# Designing a nanobody against a polymer-forming cytoskeletal protein

The target, a polymer-forming cytoskeletal protein from Planctomycetia: MVLTCPRCYQRVRVEDVVVDQELYTPRIETCGRVVIRRRGRVVADTVRAAMGVEVLGKMEARSVAAPNVYIGPGAAWTGDCSAHRIVVETGANIFGGRFRIEPAEQAGGG

The starting nanobody, numbered sequentially rather than by an antibody scheme: DVQLQESGGGLVQAGGSLRLSCAASGSISSLYSIGWWRQAPGKEREFVARIEDGVTKTLADSVKGRFTISIDSAENTLALQMNRLKPEDTAVYYCFAIASSFYWGQGTQVTVSS

Predicted starting complex, target first:
Amino acid sequence: MVLTCPRCYQRVRVEDVVVDQELYTPRIETCGRVVIRRRGRVVADTVRAAMGVEVLGKMEARSVAAPNVYIGPGAAWTGDCSAHRIVVETGANIFGGRFRIEPAEQAGGG
Amino acid sequence: DVQLQESGGGLVQAGGSLRLSCAASGSISSLYSIGWWRQAPGKEREFVARIEDGVTKTLADSVKGRFTISIDSAENTLALQMNRLKPEDTAVYYCFAIASSFYWGQGTQVTVSS
């Protein structure tokens, strides 16, 4: 679901994106968080979330960017990740991807 | 890295058929997933079909009953058989694969004329 953001007037989701089933989409871009629940699965080219990404199910993407990324117990991950902070819990399954921790910058990034 | 190369695109009349192929640089059996997306002019890329773990097939509702996806293990290629083509199937068709990362091919044009 894609809407025009009422704050910045970009065509992005204005709310948290909560995935509790399979979601095939080329792009997830939201002013909120992306949350993949235990039964959720995302298959995408790019994922950007201004408030963070939390994965309890499956993330399959080429590129994920958020200020904070949490990969919980039992989660599955494939994809490159760029974030200021990344937490990978014991029992997470990382099948691939490069994880890049970006330092906090004066200009900030999304 | 997995390199993907599509072939088989072209021009066909509505109601006709085309067969797309995607060659992979590594063994297709080592991929978690391999399949097809497509992008019509002025639209975002959309999912078409995939095979997971070499066996589990998923097709988008818009192509079920018309398209068939398969792996040719001997040729190490993925195939998309497209039957009863409609003008709305006109798009660039991209092969994709999921393994250690998410990989795209360069695309092959399919044009369906009325």

All structures and effects described here are computed, and none has been confirmed by experiment.

## The binder's CDR3 loop

Binder I98 rests against target E60 and T78, and binder S100 makes a backbone hydrogen bond with target G97. Does a mutant with I98G and S100D bind better or worse than the starting design?

Much worse, by prediction, and the starting design remains the template for further substitutions. No reliable binding pose emerges. Glycine removes the whole side chain that lay against the target, a plausible cause, though this mutant cannot separate the two changes.

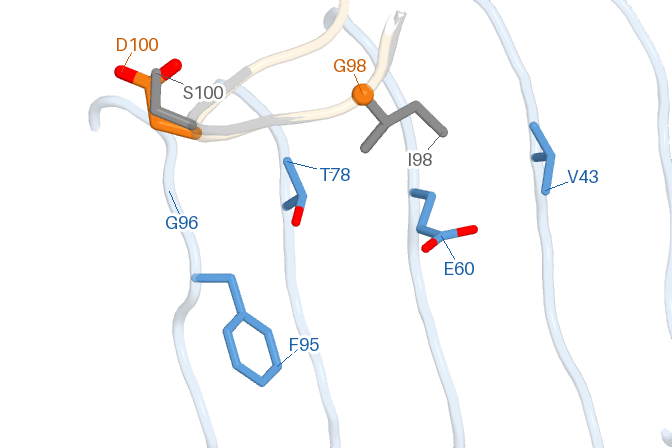
I98G and S100D near target V43, E60, T78, F95 and G96, with old side chains in gray, new ones in orange and target residues in blue. Only one of the repeated predictions is pictured each time, with dashes for its possible hydrogen bonds; a bond that most other predictions lack is treated as absent in the text.

Binder A99 only grazes target T78 and F95. Is A99G worth making?

Probably, yes. A gain in binding is predicted, and this mutant becomes the template. The G99 backbone forms a hydrogen bond to target T78. Elsewhere, binder Y32 gains hydrogen bonds to target E60 and T78, and binder E44 settles against target P26. Glycine's small size and flexible backbone may let the loop sit more closely.

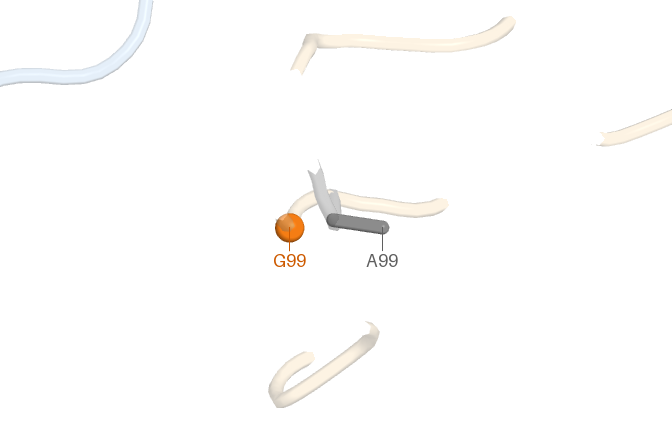
The A99G site, with no target residue near enough to be drawn.

Binder S100 still has its backbone bond to target G97, while S101 just brushes target T78. Is binding impaired by S100D with S101G?

Not at all; predicted binding is enhanced, and both substitutions join the template. D100 lies loosely by target T78, F95, G96 and G97, without the backbone bond, and G101 stays at the margin of T78. These contacts do not explain the gain, and neither substitution can claim it alone.

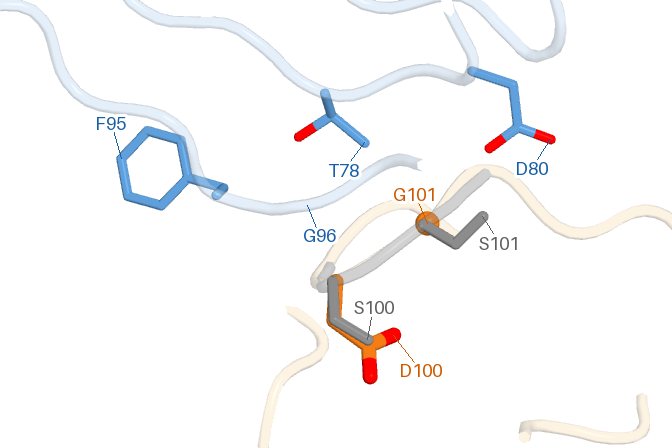
S100D and S101G beside target T78, D80, F95 and G96.

Binder I98 lies against target E60 and T78, and D100 makes only glancing contacts. Do I98Y and D100N together leave binding intact?

No, modelled binding is badly impaired, with no dependable pose, and the template stands. Tyrosine may be too bulky for the space isoleucine fills, although the loss of charge at 100 could contribute. Both mutants that replace I98 fare poorly, but each carries a second change.

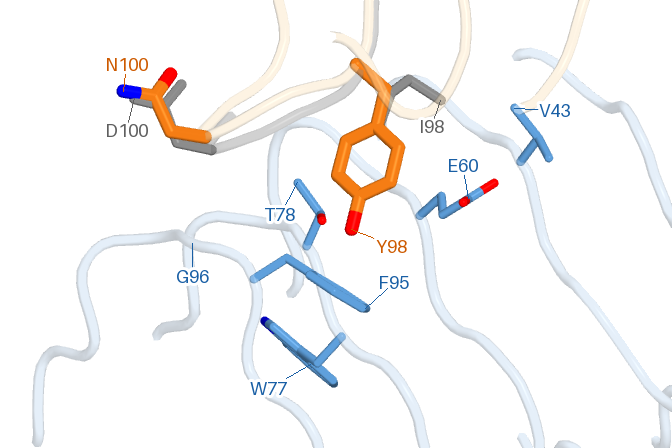
I98Y and D100N with target V43, E60, W77, T78, F95 and G96.

## Around the target's R41, V43 and E60

Binder E52, in CDR2, forms a salt bridge with target R41 while sitting near the like charges of target E22 and E60. Binder G101 hardly meets target T78. Is binding better or worse with E52I and G101T?

It is predicted to be far worse, and neither is kept. The model cannot place the binder with confidence. Isoleucine cannot pair with R41, and threonine may restrict a turn that glycine allows, so either could be responsible.

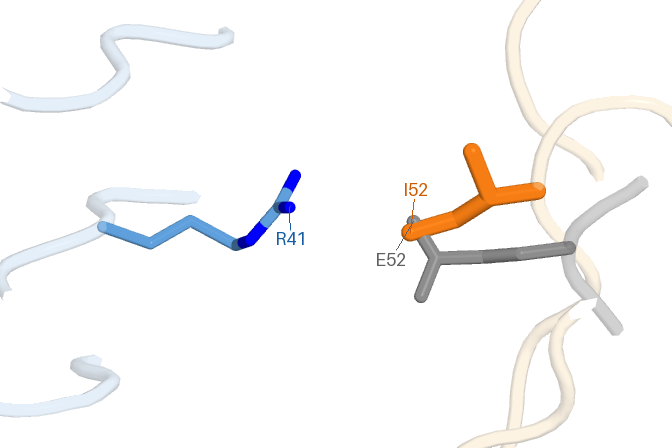
E52I next to target R41.

Binder Y32, in CDR1, leans on target E60 and hydrogen-bonds to both it and T78. Would Y32E pay off?

Probably not; binding is predicted to fall steeply, and tyrosine stays. No convincing complex forms. The substitution removes the ring and puts a negative charge beside target E60, where repulsion is the likely problem.

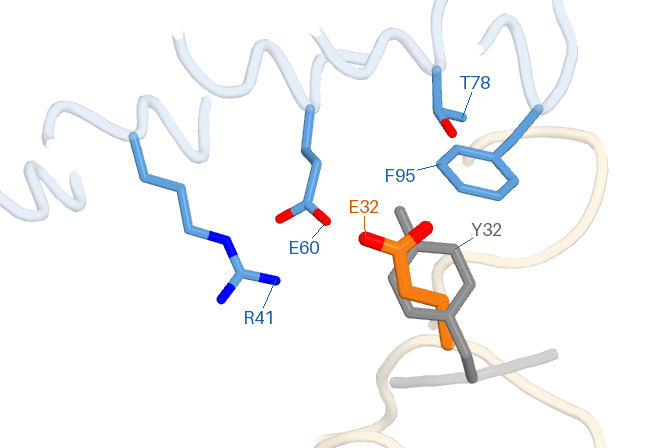
Y32E among target R41, E60, T78 and F95.

In CDR3, binder F96 has only slight contact with target V43, whereas F102 nestles against target V43, A44, E60, A61 and R62. Do F96N and F102L together impair binding?

Yes, severely in the prediction, which finds no trustworthy pose. The template keeps both phenylalanines. Leucine is hydrophobic but may not cover the patch as a flat ring does, and a polar asparagine at 96 could unsettle the binder's own packing. Their shares of the loss are unknown.

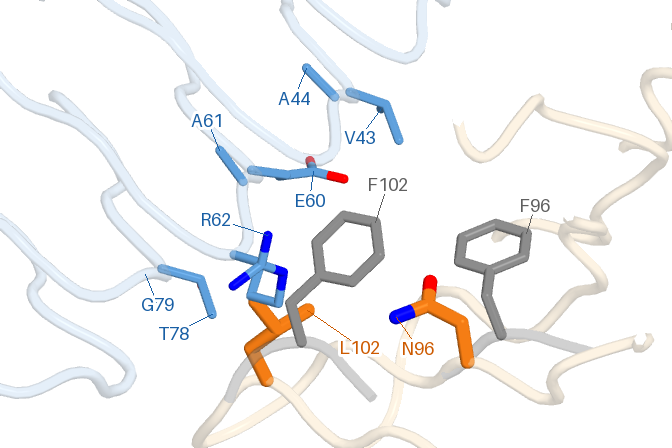
F96N and F102L with target V43, A44, E60, A61, R62, T78 and G79.

Binder E52 pairs with target R41 but has acidic neighbours in target E22 and E60. Does binding survive the charge reversal E52R?

No, computed binding drops sharply and the pose becomes uncertain, so E52 stays. Arginine might in principle suit the two glutamates, but it also replaces a salt bridge with repulsion from R41. That pairing appears to matter more than the nearby like charges.

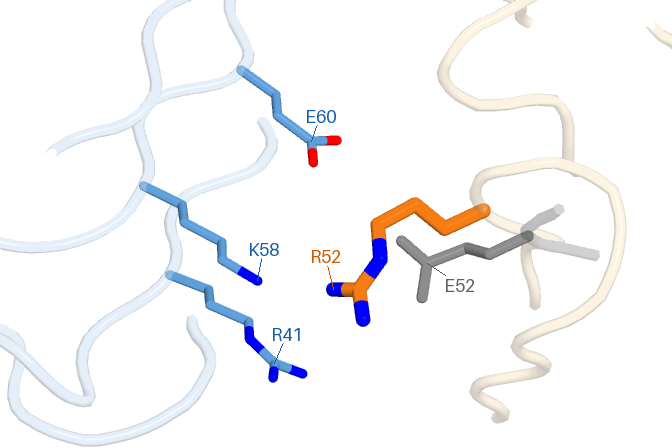
E52R near target R41, K58 and E60.

With binder E52 still bridging to target R41, and D100 skimming the target around F95 to G97, how does a mutant with E52I and D100S compare with the template?

Its predicted binding is much worse, with no settled pose, and it is set aside. Serine at 100 was tolerated in earlier designs, so suspicion falls mainly on E52I. That fits the other losses at 52, although isoleucine is never tested alone.

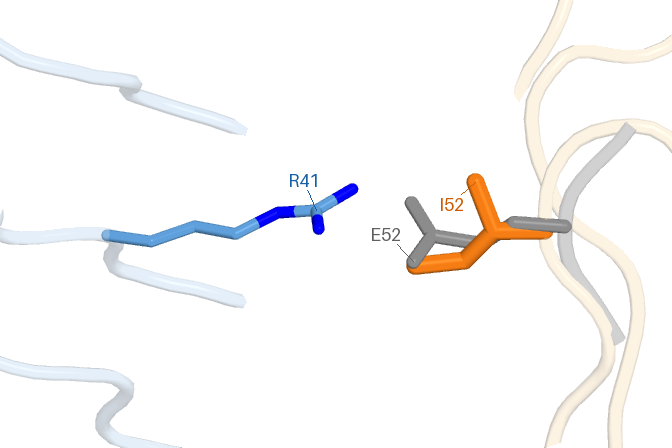
E52I and the neighbouring target R41.

## The binder's CDR1 and CDR2 loops

Binder Y32 has hydrogen bonds to target E60 and T78. Is it worth putting a positive charge there with Y32K?

Not for binding; little change is expected, and the template is retained. K32 makes no lasting contact with the target. Binder E44 loses its salt bridge to target R27 and binder G99 its bond to target T78, while binder E52 is no longer close to the like charge of target E22. Lysine seems tolerated where glutamate is not, but its charge alone brings no gain.

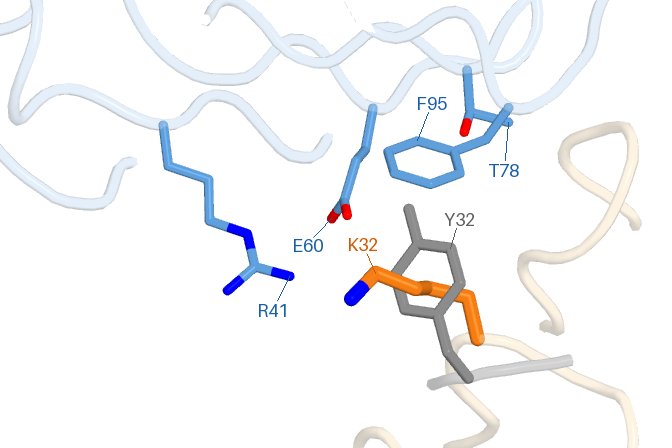
Y32K with target R41, E60, T78 and F95.

Binder T58 sits against the target's Y24. Is binding harmed by T58V?

Yes, a large loss is predicted, with no credible pose, and threonine is kept. Valine has nearly the same shape, with a methyl in place of the hydroxyl. The contact with Y24 does not account for so large an effect; perhaps the hydroxyl helps hold CDR2 in shape.

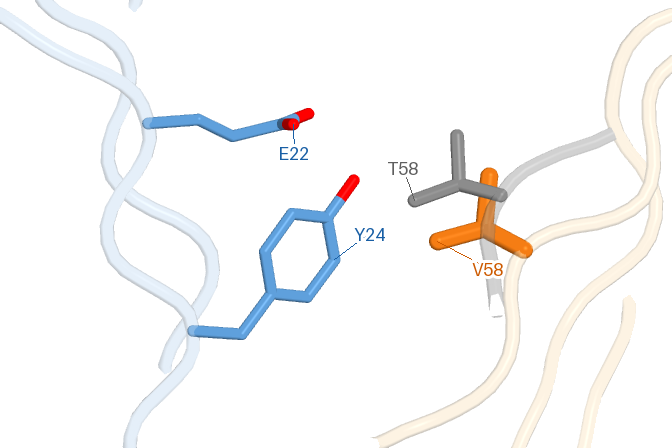
T58V beside target E22 and Y24.

Binder R50 forms salt bridges with target E22 and E60, lies against and hydrogen-bonds to target Y24, and sits near the like charge of target R41. Does R50L leave binding intact?

Yes, predicted binding is essentially untouched, and with no gain the template keeps R50. L50 retains only the packing against Y24. That contact may be what counts here, or relief from R41's repulsion may offset the lost polar bonds. A residue with many contacts is not necessarily indispensable.

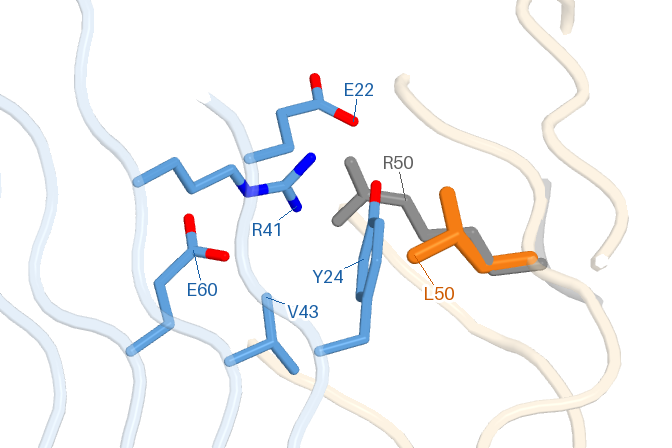
R50L among target E22, Y24, R41, V43 and E60.

## The target's E60 and its neighbours

The ring of binder F102 covers target V43, A44, E60, A61 and R62. How does the F102Y mutant fare against the template?

It binds far worse, according to the model, which no longer finds a reliable pose. F102 stays. Tyrosine adds only a hydroxyl, so the site probably has no room for it or no partner to repay burying it. With the earlier leucine mutant, this suggests a close fit to phenylalanine.

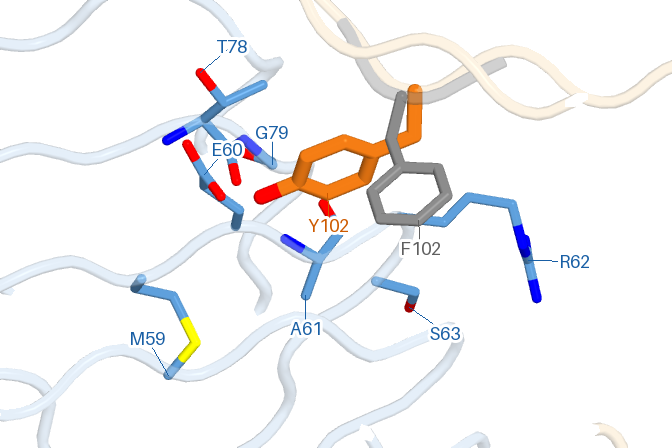
F102Y with target M59, E60, A61, R62, S63, T78 and G79.

Binder Y32 bonds to target E60 and T78, and binder F102 fills the patch between target V43 and R62. Is Y32R with F102E worth trying?

Probably not; a steep fall in binding is predicted, the pose is unresolved, and the pair is not adopted. Glutamate at 102 puts a charge where a hydrophobic ring lay, close to target E60. That is a likely cause, but this mutant alone cannot show what R32 contributes.

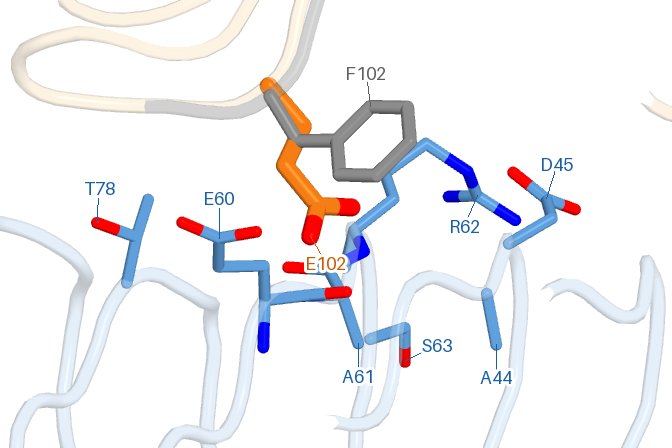
F102E near target A44, D45, E60, A61, R62, S63 and T78.

Does Y32R on its own, replacing the binder tyrosine that bonds to target E60 and T78, impair binding?

No, it enhances predicted binding and enters the template. R32 forms a salt bridge with target E60, hydrogen-bonds to T78 and lies against F95, while binder R50 loses its bridge to target E22. Arginine's broad, flat tip can bond in several directions, which may be why it gains where lysine does not. The result also points to F102E as the cause of the previous mutant's loss.

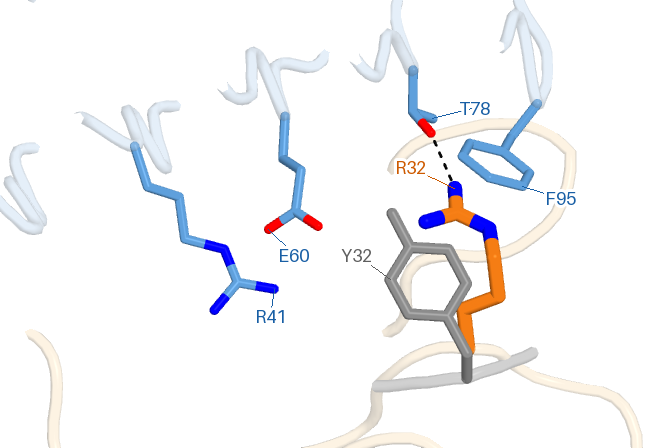
Y32R with target R41, E60, T78 and F95.

Binder R32 now engages target E60, T78 and F95, and binder E52 pairs with target R41. Does binding hold up with the neutral substitutions R32M and E52Q?

No, it is predicted to weaken greatly, and the template is unchanged. M32 still rests on F95 but loses both polar bonds, and Q52 scarcely reaches R41. Removing two salt bridges at once probably explains the fall, though the cost of each is not separated.

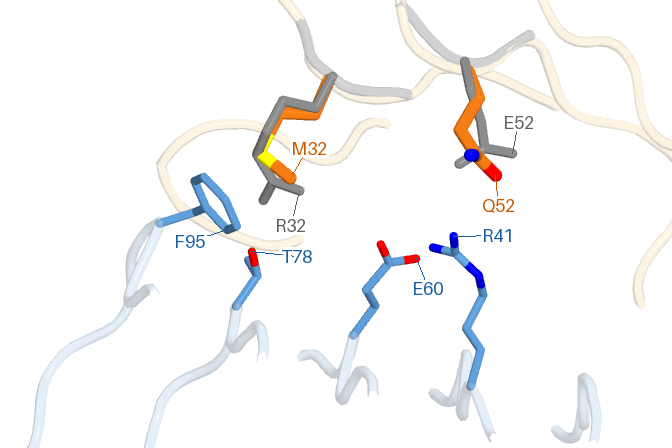
R32M and E52Q among target R41, E60, T78 and F95.

## What this target wants from a binder

The best design carries Y32R, A99G, S100D and S101G: DVQLQESGGGLVQAGGSLRLSCAASGSISSLRSIGWWRQAPGKEREFVARIEDGVTKTLADSVKGRFTISIDSAENTLALQMNRLKPEDTAVYYCFAIGDGFYWGQGTQVTVSS

It is predicted to bind far better than the starting design, with a confidently modelled interface in which binder D100 has the backbone hydrogen bond to target G97.

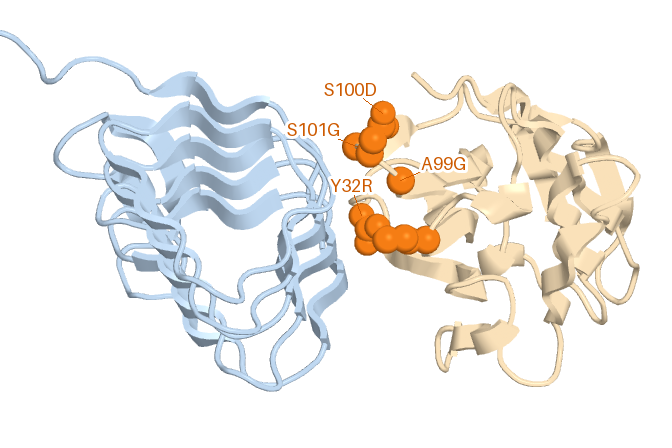
The final complex, with the target in pale blue, the binder in pale orange and side chains that differ from the start as orange spheres.

The predictions favor two complementary charges: arginine at binder position 32, reaching target E60, T78 and F95, and glutamate at 52, facing target R41. They also favor phenylalanine at binder 102 on the patch around target V43 and A61, threonine at 58, and probably isoleucine at 98 against target E60 and T78. Glycine suits binder position 99, and D100 with G101 helps as a pair. Binder position 50 accepts arginine or leucine against target Y24.

The binder's framework supplies further contacts, though no substitution tests them: W37 on target Y24, T25, P26 and V43, F47 on target Y24, E44 with target P26 and R27, and W104 with target D45.

The predictions argue against an acidic residue at binder 32, against reversing or probably even removing the charge at 52, and against a charge at 102. Even the conservative-looking F102Y and T58V are best avoided.